# Side-chain swaps in a minibinder against a bacterial DUF5615 protein

Our target is a bacterial DUF5615 domain-containing protein: MKFKLDEHLPVELLGELWARGQDADTVADEGMAGAPDAAILPRARDDGRILITMDKGIGDVREYPPELFGGIVLVRPPTSGRKAVQEFLRPRWDALIAHAQPGKLVVVTERGLRVR

Our first baseline is a 63-residue minibinder: QNLFLAADFSTPEGRALRDELIDARIRKEAKKNGLNRGMQKKFRRIFDEYMEEELAKVRAAAQ

A model of the two together, with the target as the first chain:
Amino acid sequence: MKFKLDEHLPVELLGELWARGQDADTVADEGMAGAPDAAILPRARDDGRILITMDKGIGDVREYPPELFGGIVLVRPPTSGRKAVQEFLRPRWDALIAHAQPGKLVVVTERGLRVR
Amino acid sequence: QNLFLAADFSTPEGRALRDELIDARIRKEAKKNGLNRGMQKKFRRIFDEYMEEELAKVRAAAQ
């Protein structure tokens, strides 16, 4: 699967995805630093990549229908510090990767994983 | 399919192949993203930790 991380996610997540055999990049190196996720979604779709983000606005399917974009994973950890995000995702990568797909919104919280 | 887990880890040749594949992947990403040596070492540790976790699962399943 191919992913794109938004710039606010720790870069270590690239290594975790690579080790699991996934393709991943980040928007930090594309001159899009500080851009809203609405500007990043078309870039991820055109690259054939599923966007991973913490921006709750992306989860509004009325404004950002996942079927019109390349697929979205919304990660909502209970705390958003650099280590906290890594520790939150560490036991959840397998489920995230198994359910992520083009045209779908996956929401990952401490209560569980939902596919919308 | 994960190529880093496909090698036969029971042999020195399989372990050496896995190490070469991991190092090649990190070199590819380092050129693409301008990663310094500190970042490359960090990513290597992330690979190694994941490989150990997966090997532990294989050993447990064989019990």

Every structure and binding outcome here is computed rather than measured.

## Step 1: N to T at position 2, F to W at 4, F to L at 43, F to A at 47

Predicted affinity decreases sharply, and the variant has no reliable placement. In the baseline, F43 and F47 on the binder's second helix cover the target's V11, G15, W18 and A19. Removing both rings plausibly costs hydrophobic contact, though the two loop swaps may matter too.

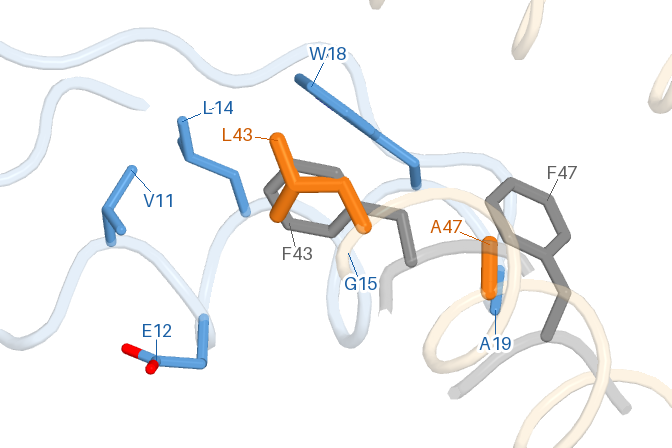
F to L at position 43 and F to A at 47, old side chains gray and new orange, with target V11, W18 and A19 in blue. Dashes in these pictures mark polar contacts in a single prediction; the text follows the consensus of the predictions, so the two can differ.

## Step 2: F to I at position 4, R to Y at 25, F to N at 43, Y to R at 50

Again we get a large decrease in predicted affinity, with no trustworthy pose. Binder Y50 normally rests against target A19 and R20, so an arginine there may be repelled by R20. Asparagine also seems a poor match for the nonpolar patch under binder position 43.

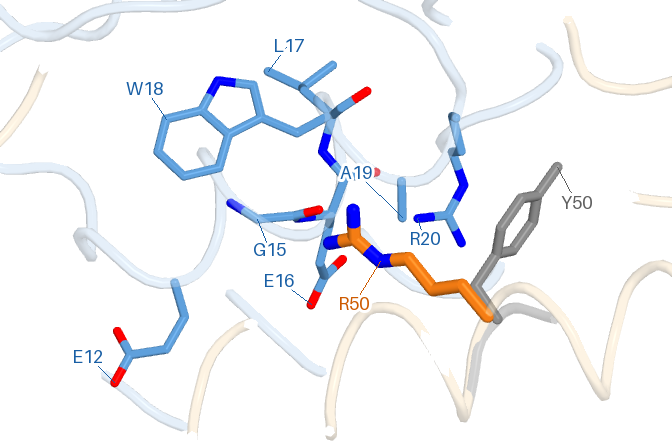
Y to R at position 50, overlaid on the baseline pose, near target A19 and R20.

## Step 3: E to Y at position 29, K to R at 32, F to Q at 43, I to S at 46

These swaps decrease predicted affinity steeply and leave the docking uncertain. Binder F43 and I46 both lie over target G15. Glycine leaves a hollow on a helix surface, and polar replacements probably fill it less well.

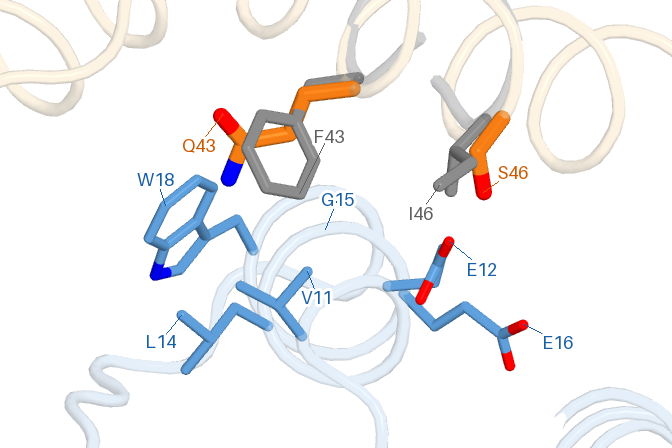
F to Q at position 43 and I to S at 46, overlaid on the baseline pose, near target G15 and W18.

## Step 4: L to P at position 3, N to H at 33, F to I at 43

Predicted affinity decreases greatly, though this time we can read the contacts. Binder H33 reaches target T26, A28 and D29, while binder I43 keeps target V11 and W18 but misses G15. Elsewhere, binder R25 loses its hydrogen bond to the target's Q22 backbone, and binder K42 loses its salt bridge to target E12. Those losses may outweigh the gains.

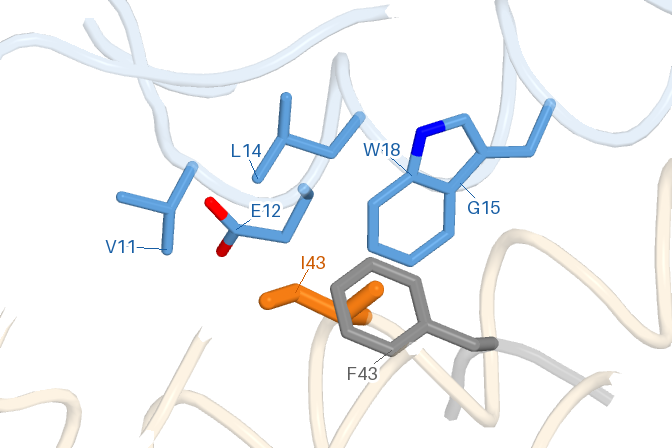
F to I at position 43, beside target V11, G15 and W18.

## Step 5: R to M at position 25, F to N at 47, Y to D at 50

The result is a large decrease in predicted affinity. Between them, the original residues cover target W18, A19 and R20. Without a dependable pose, we can only infer that trading two aromatic rings for short polar groups strips away too much packing.

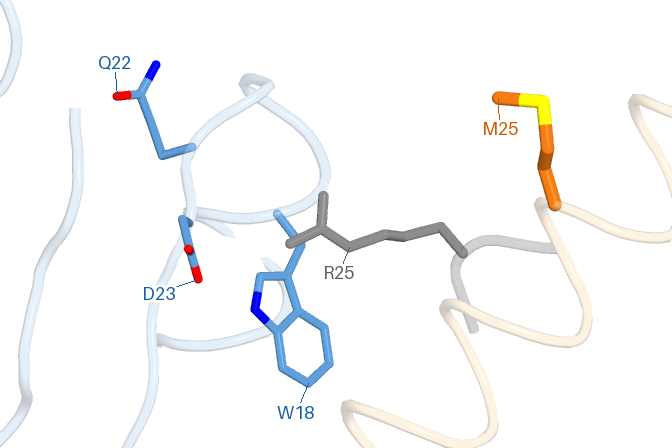
R to M at position 25, overlaid on the baseline pose, near target W18 and Q22.

## Step 6: R to F at position 25, E to V at 29, F to L at 43, R to E at 59

Here too, predicted affinity decreases sharply, and no clear binding mode emerges. Binder position 59 has no steady target contact in the baseline, but the other three all touch target W18. Reshaping three sides of that contact at once may spoil the fit.

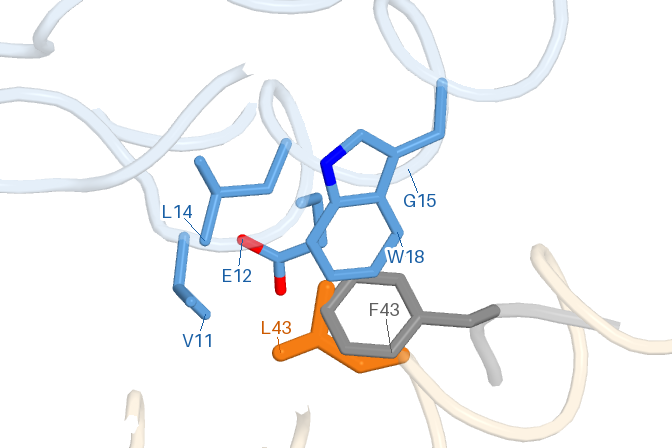
F to L at position 43, beside target V11, G15 and W18.

## Step 7: R to Q at position 25, M to Y at 39, F to G at 43, E to Y at 53

Predicted affinity decreases by a wide margin. The binder moves to another surface, with its Y39 on target P65 and E67 and its Y53 on target G34, A35 and P36. Glycine removes a ring from the original interface and tends to destabilize helices, which could contribute to the move.

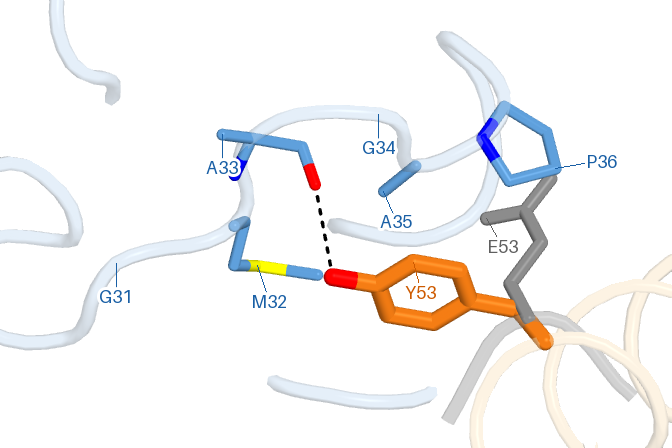
E to Y at position 53, with the old binder overlaid on the new pose, near target G34, A35 and P36.

## Step 8: K to D at position 32, M to V at 39, F to M at 43, F to N at 47

We see another steep decrease in predicted affinity, without a credible pose. Replacing binder K32 removes a positive charge near target R49, which might seem helpful. Any benefit is probably swamped by disturbing the binder's hydrophobic stripe, which runs from target V11 to A19.

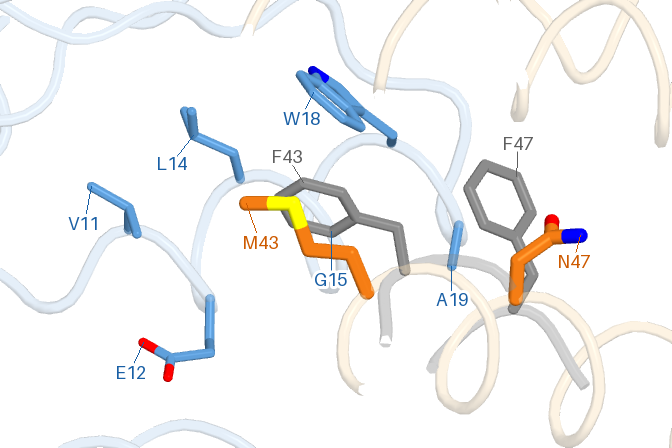
F to M at position 43 and F to N at 47, beside target V11, W18 and A19.

## Step 9: L to P at position 3, R to F at 25, N to H at 33, F to I at 43

Predicted affinity increases, and all four swaps enter the baseline. On the binder's first helix, F25 lies against target W18, while H33 touches target W18 and D25 and hydrogen-bonds to D29. Binder I43 covers target G15 and W18, and binder P3 only grazes target G21.

Notice that this is step 4 plus the swap at position 25. In this background, then, phenylalanine makes the difference, perhaps because its ring settles the binder around the tryptophan. Context matters, since the same swap does not rescue step 6.

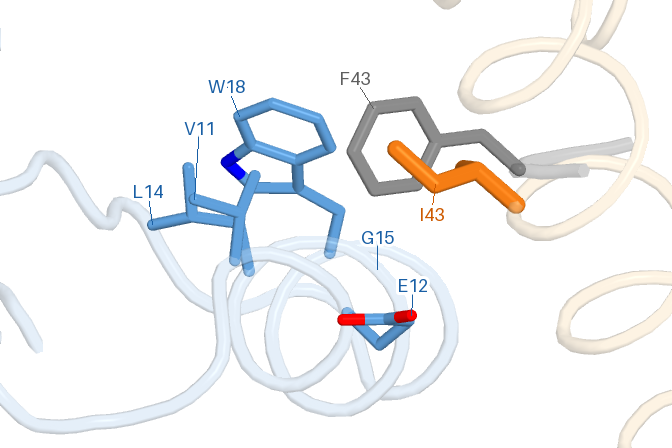
F to I at position 43, with target V11, G15 and W18.

## Step 10: F to I at position 25, E to L at 29, E to Q at 53

Against the new baseline, predicted affinity decreases sharply. Binder I25 and L29 both still touch target W18, but binder H33 and L35 lose it, and binder I43 leaves target G15. Hydrophobicity alone seems insufficient, as these branched side chains may displace their neighbours.

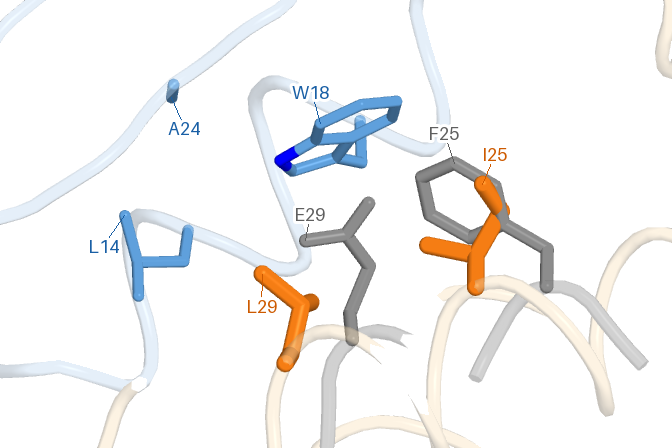
E to L at position 29 and F to I at 25, beside target L14, W18 and A24.

## Step 11: E to V at position 29, H to L at 33, L to I at 35, N to S at 36

This set brings a large decrease in predicted affinity, and its placement is unresolved. Leucine cannot make the side-chain hydrogen bond that binder H33 offers target D29. Binder positions 29, 33 and 35 also all border target W18, so altered shape may add to the cost.

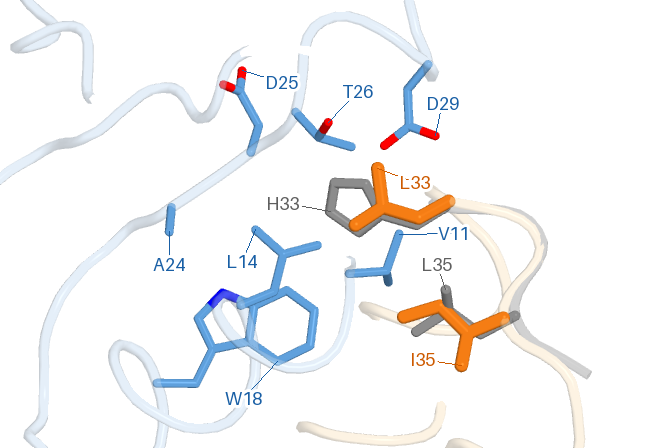
H to L at position 33 and L to I at 35, overlaid on the baseline pose, near target W18 and D29.

## Step 12: S to T at position 10, E to A at 29, E to Q at 54

Predicted affinity increases, so we carry all three swaps forward. Only binder position 29 steadily touches the target, meeting W18 both before and after, so the contacts don't explain the gain. Perhaps alanine, small and helix-friendly, spares a charge beside the ring without crowding it, but its effect is not isolated.

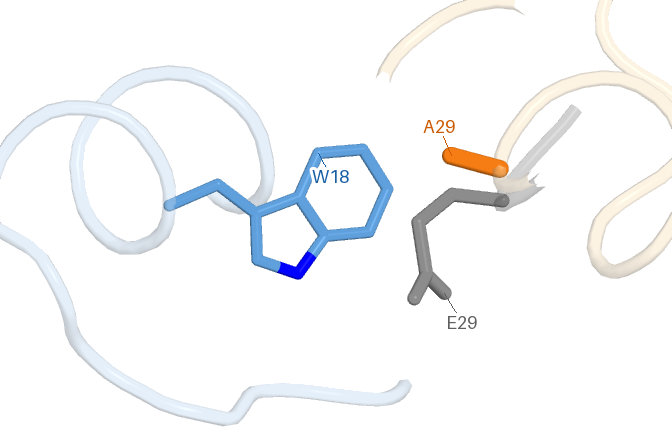
E to A at position 29, beside target W18.

## Step 13: N to Q at position 2, P to N at 3, H to N at 33

Predicted affinity decreases steeply. Glutamine, just one carbon longer, loses the hydrogen bond from binder N2 to the target's A19 backbone. Binder N33 touches target L14 and D25 but gives up W18 and the bond to D29. Two polar anchors go together, and either could matter.

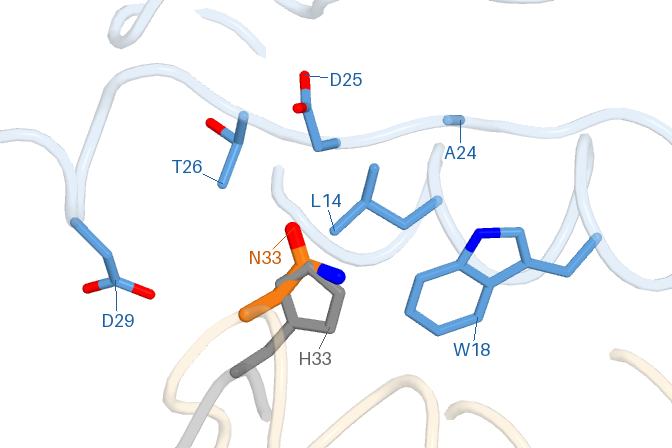
H to N at position 33, beside target W18, D25 and D29.

## Step 14: P to E at position 3, A to I at 29, L to Y at 35, K to I at 42

The decrease in predicted affinity is large, and the pose is uncertain. Binder A29 and the loop residue L35 both adjoin target W18, where bigger side chains may not fit. Isoleucine also cannot replace the salt bridge from binder K42 to target E12.

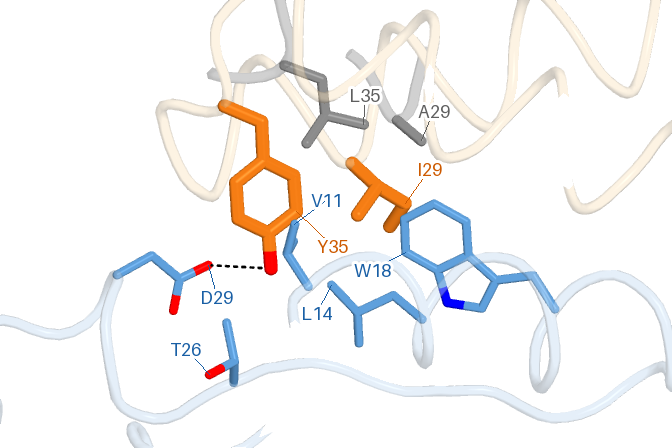
L to Y at position 35 and A to I at 29, overlaid on the baseline pose, near target L14 and W18.

## Step 15: N to Y at position 2, M to E at 39, K to R at 42, I to H at 46

Together, these swaps greatly decrease predicted affinity. Yet binder Y2 hydrogen-bonds to the target backbone at Q22 and D23, binder H46 bonds to target E16, and binder R42 keeps the salt bridge. The cost may lie in binder E39 approaching the equally negative target E12, and in lost packing: binder position 46 leaves target G15, and binder L35 leaves target W18.

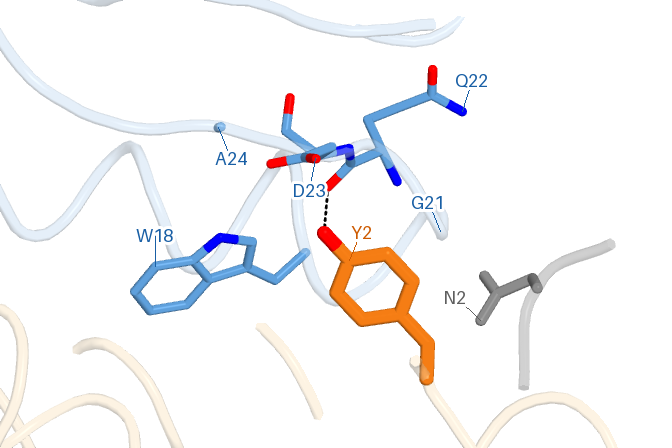
N to Y at position 2, with the old binder overlaid on the new pose, near target G21, Q22 and D23.

## Step 16: H to K at position 33, I to R at 43, F to R at 47

Predicted affinity decreases sharply, with no convincing complex. All three baseline residues press against target W18. Although cations can interact favorably with tryptophan, burying three long, charged side chains here probably costs more than it returns.

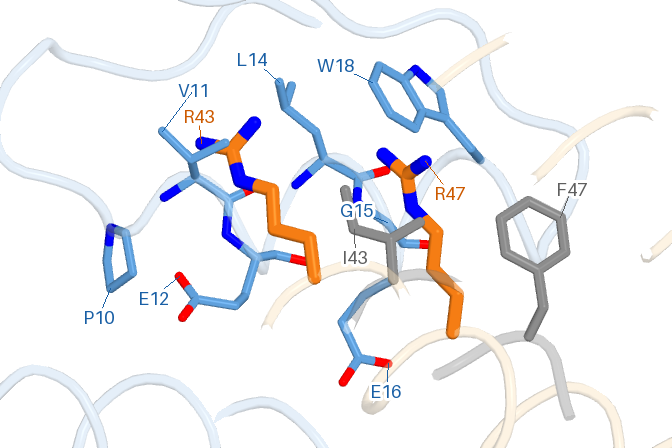
F to R at position 47 and I to R at 43, overlaid on the baseline pose, near target G15 and W18.

## Step 17: N to S at position 2, F to K at 4, E to D at 49, E to Q at 53

We find a large decrease in predicted affinity. Binder S2 bonds to the target backbone at Q22 instead of A19, and the other new residues make no lasting contact. The salt bridge from binder E49 to target R90 disappears, presumably because aspartate is too short. The edges of the interface appear to matter too.

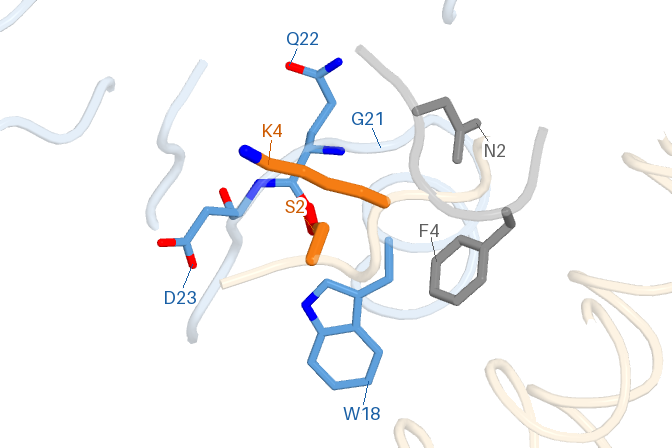
N to S at position 2 and F to K at 4, with the old binder overlaid on the new pose, near target G21 and Q22.

## Step 18: F to N at position 47, Y to V at 50, E to V at 53

Predicted affinity decreases markedly, and the binder shifts. Its V50 still reaches target A19 and R20, but its N47 trades target W18 and A19 for a backbone hydrogen bond at G15. Binder H33 and L35 also lose target W18, suggesting that the second helix's rings help position the whole interface.

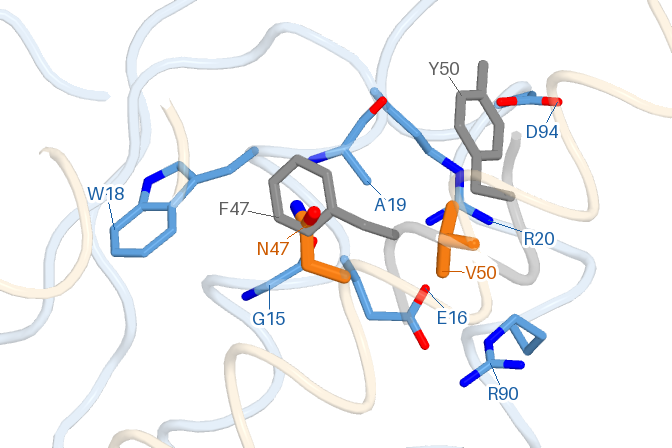
Y to V at position 50 and F to N at 47, beside target G15, W18, A19 and R20.

## Step 19: H to N at position 33, I to E at 46, E to K at 49

Predicted affinity decreases, though less severely. Binder E46 gains a salt bridge to target R90 but sits near the negative target E16, while binder K49 now faces target R90 with a like charge. Binder N33 only brushes the target, and binder K42 loses its bridge to target E12. One new ion pair apparently cannot repay all that.

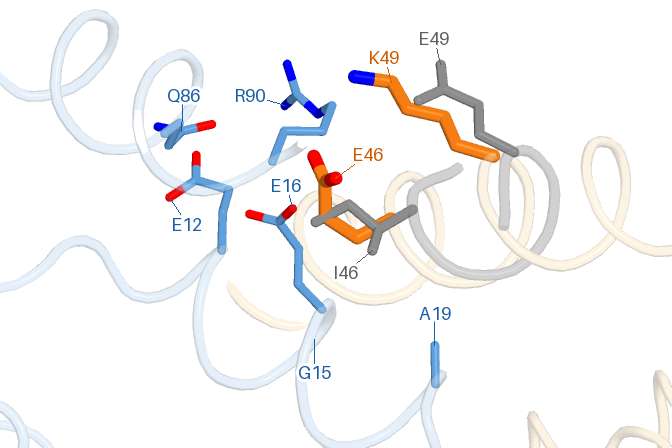
I to E at position 46 and E to K at 49, beside target E16 and R90.

## What this target wants from a binder

The best design comes from step 12, with predicted affinity far above the start. It carries P3, T10, F25, A29, H33, I43 and Q54: QNPFLAADFTTPEGRALRDELIDAFIRKAAKKHGLNRGMQKKIRRIFDEYMEEQLAKVRAAAQ

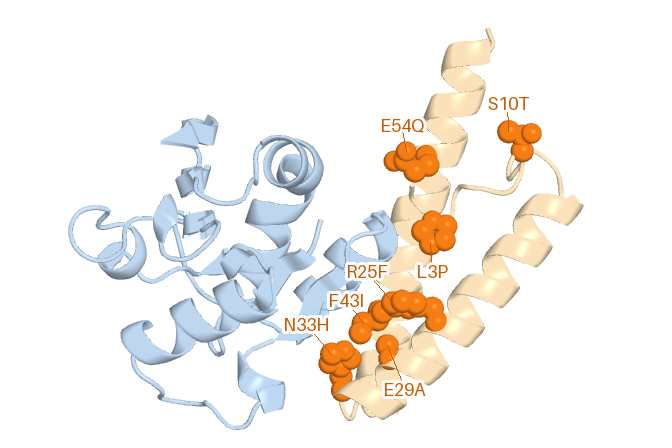
The final complex, with the target pale blue, the binder pale orange and side chains that differ from the start as orange spheres.

The predictions favor a snug, largely nonpolar pocket around target W18. The binder builds it from aromatic F25 and F47, small A29, aliphatic L35 and I43, and H33, which also hydrogen-bonds to target D29. Along the same target helix, they favor hydrophobic binder residues: M39 over target V11, I46 over target G15, and Y50 over target A19 and R20.

At the rim, they favor polar partners with suitable reach and charge: binder N2 for the target's A19 backbone, binder K42 for target E12, and binder E49 for target R90.

They disfavor polar or tiny residues at binder positions 43 and 47, bulky hydrophobic ones at 29, acids near target E12 or E16, and a positive charge facing target R90. Because the swaps come in groups, most of these preferences are inferences, and each may depend on its neighbours.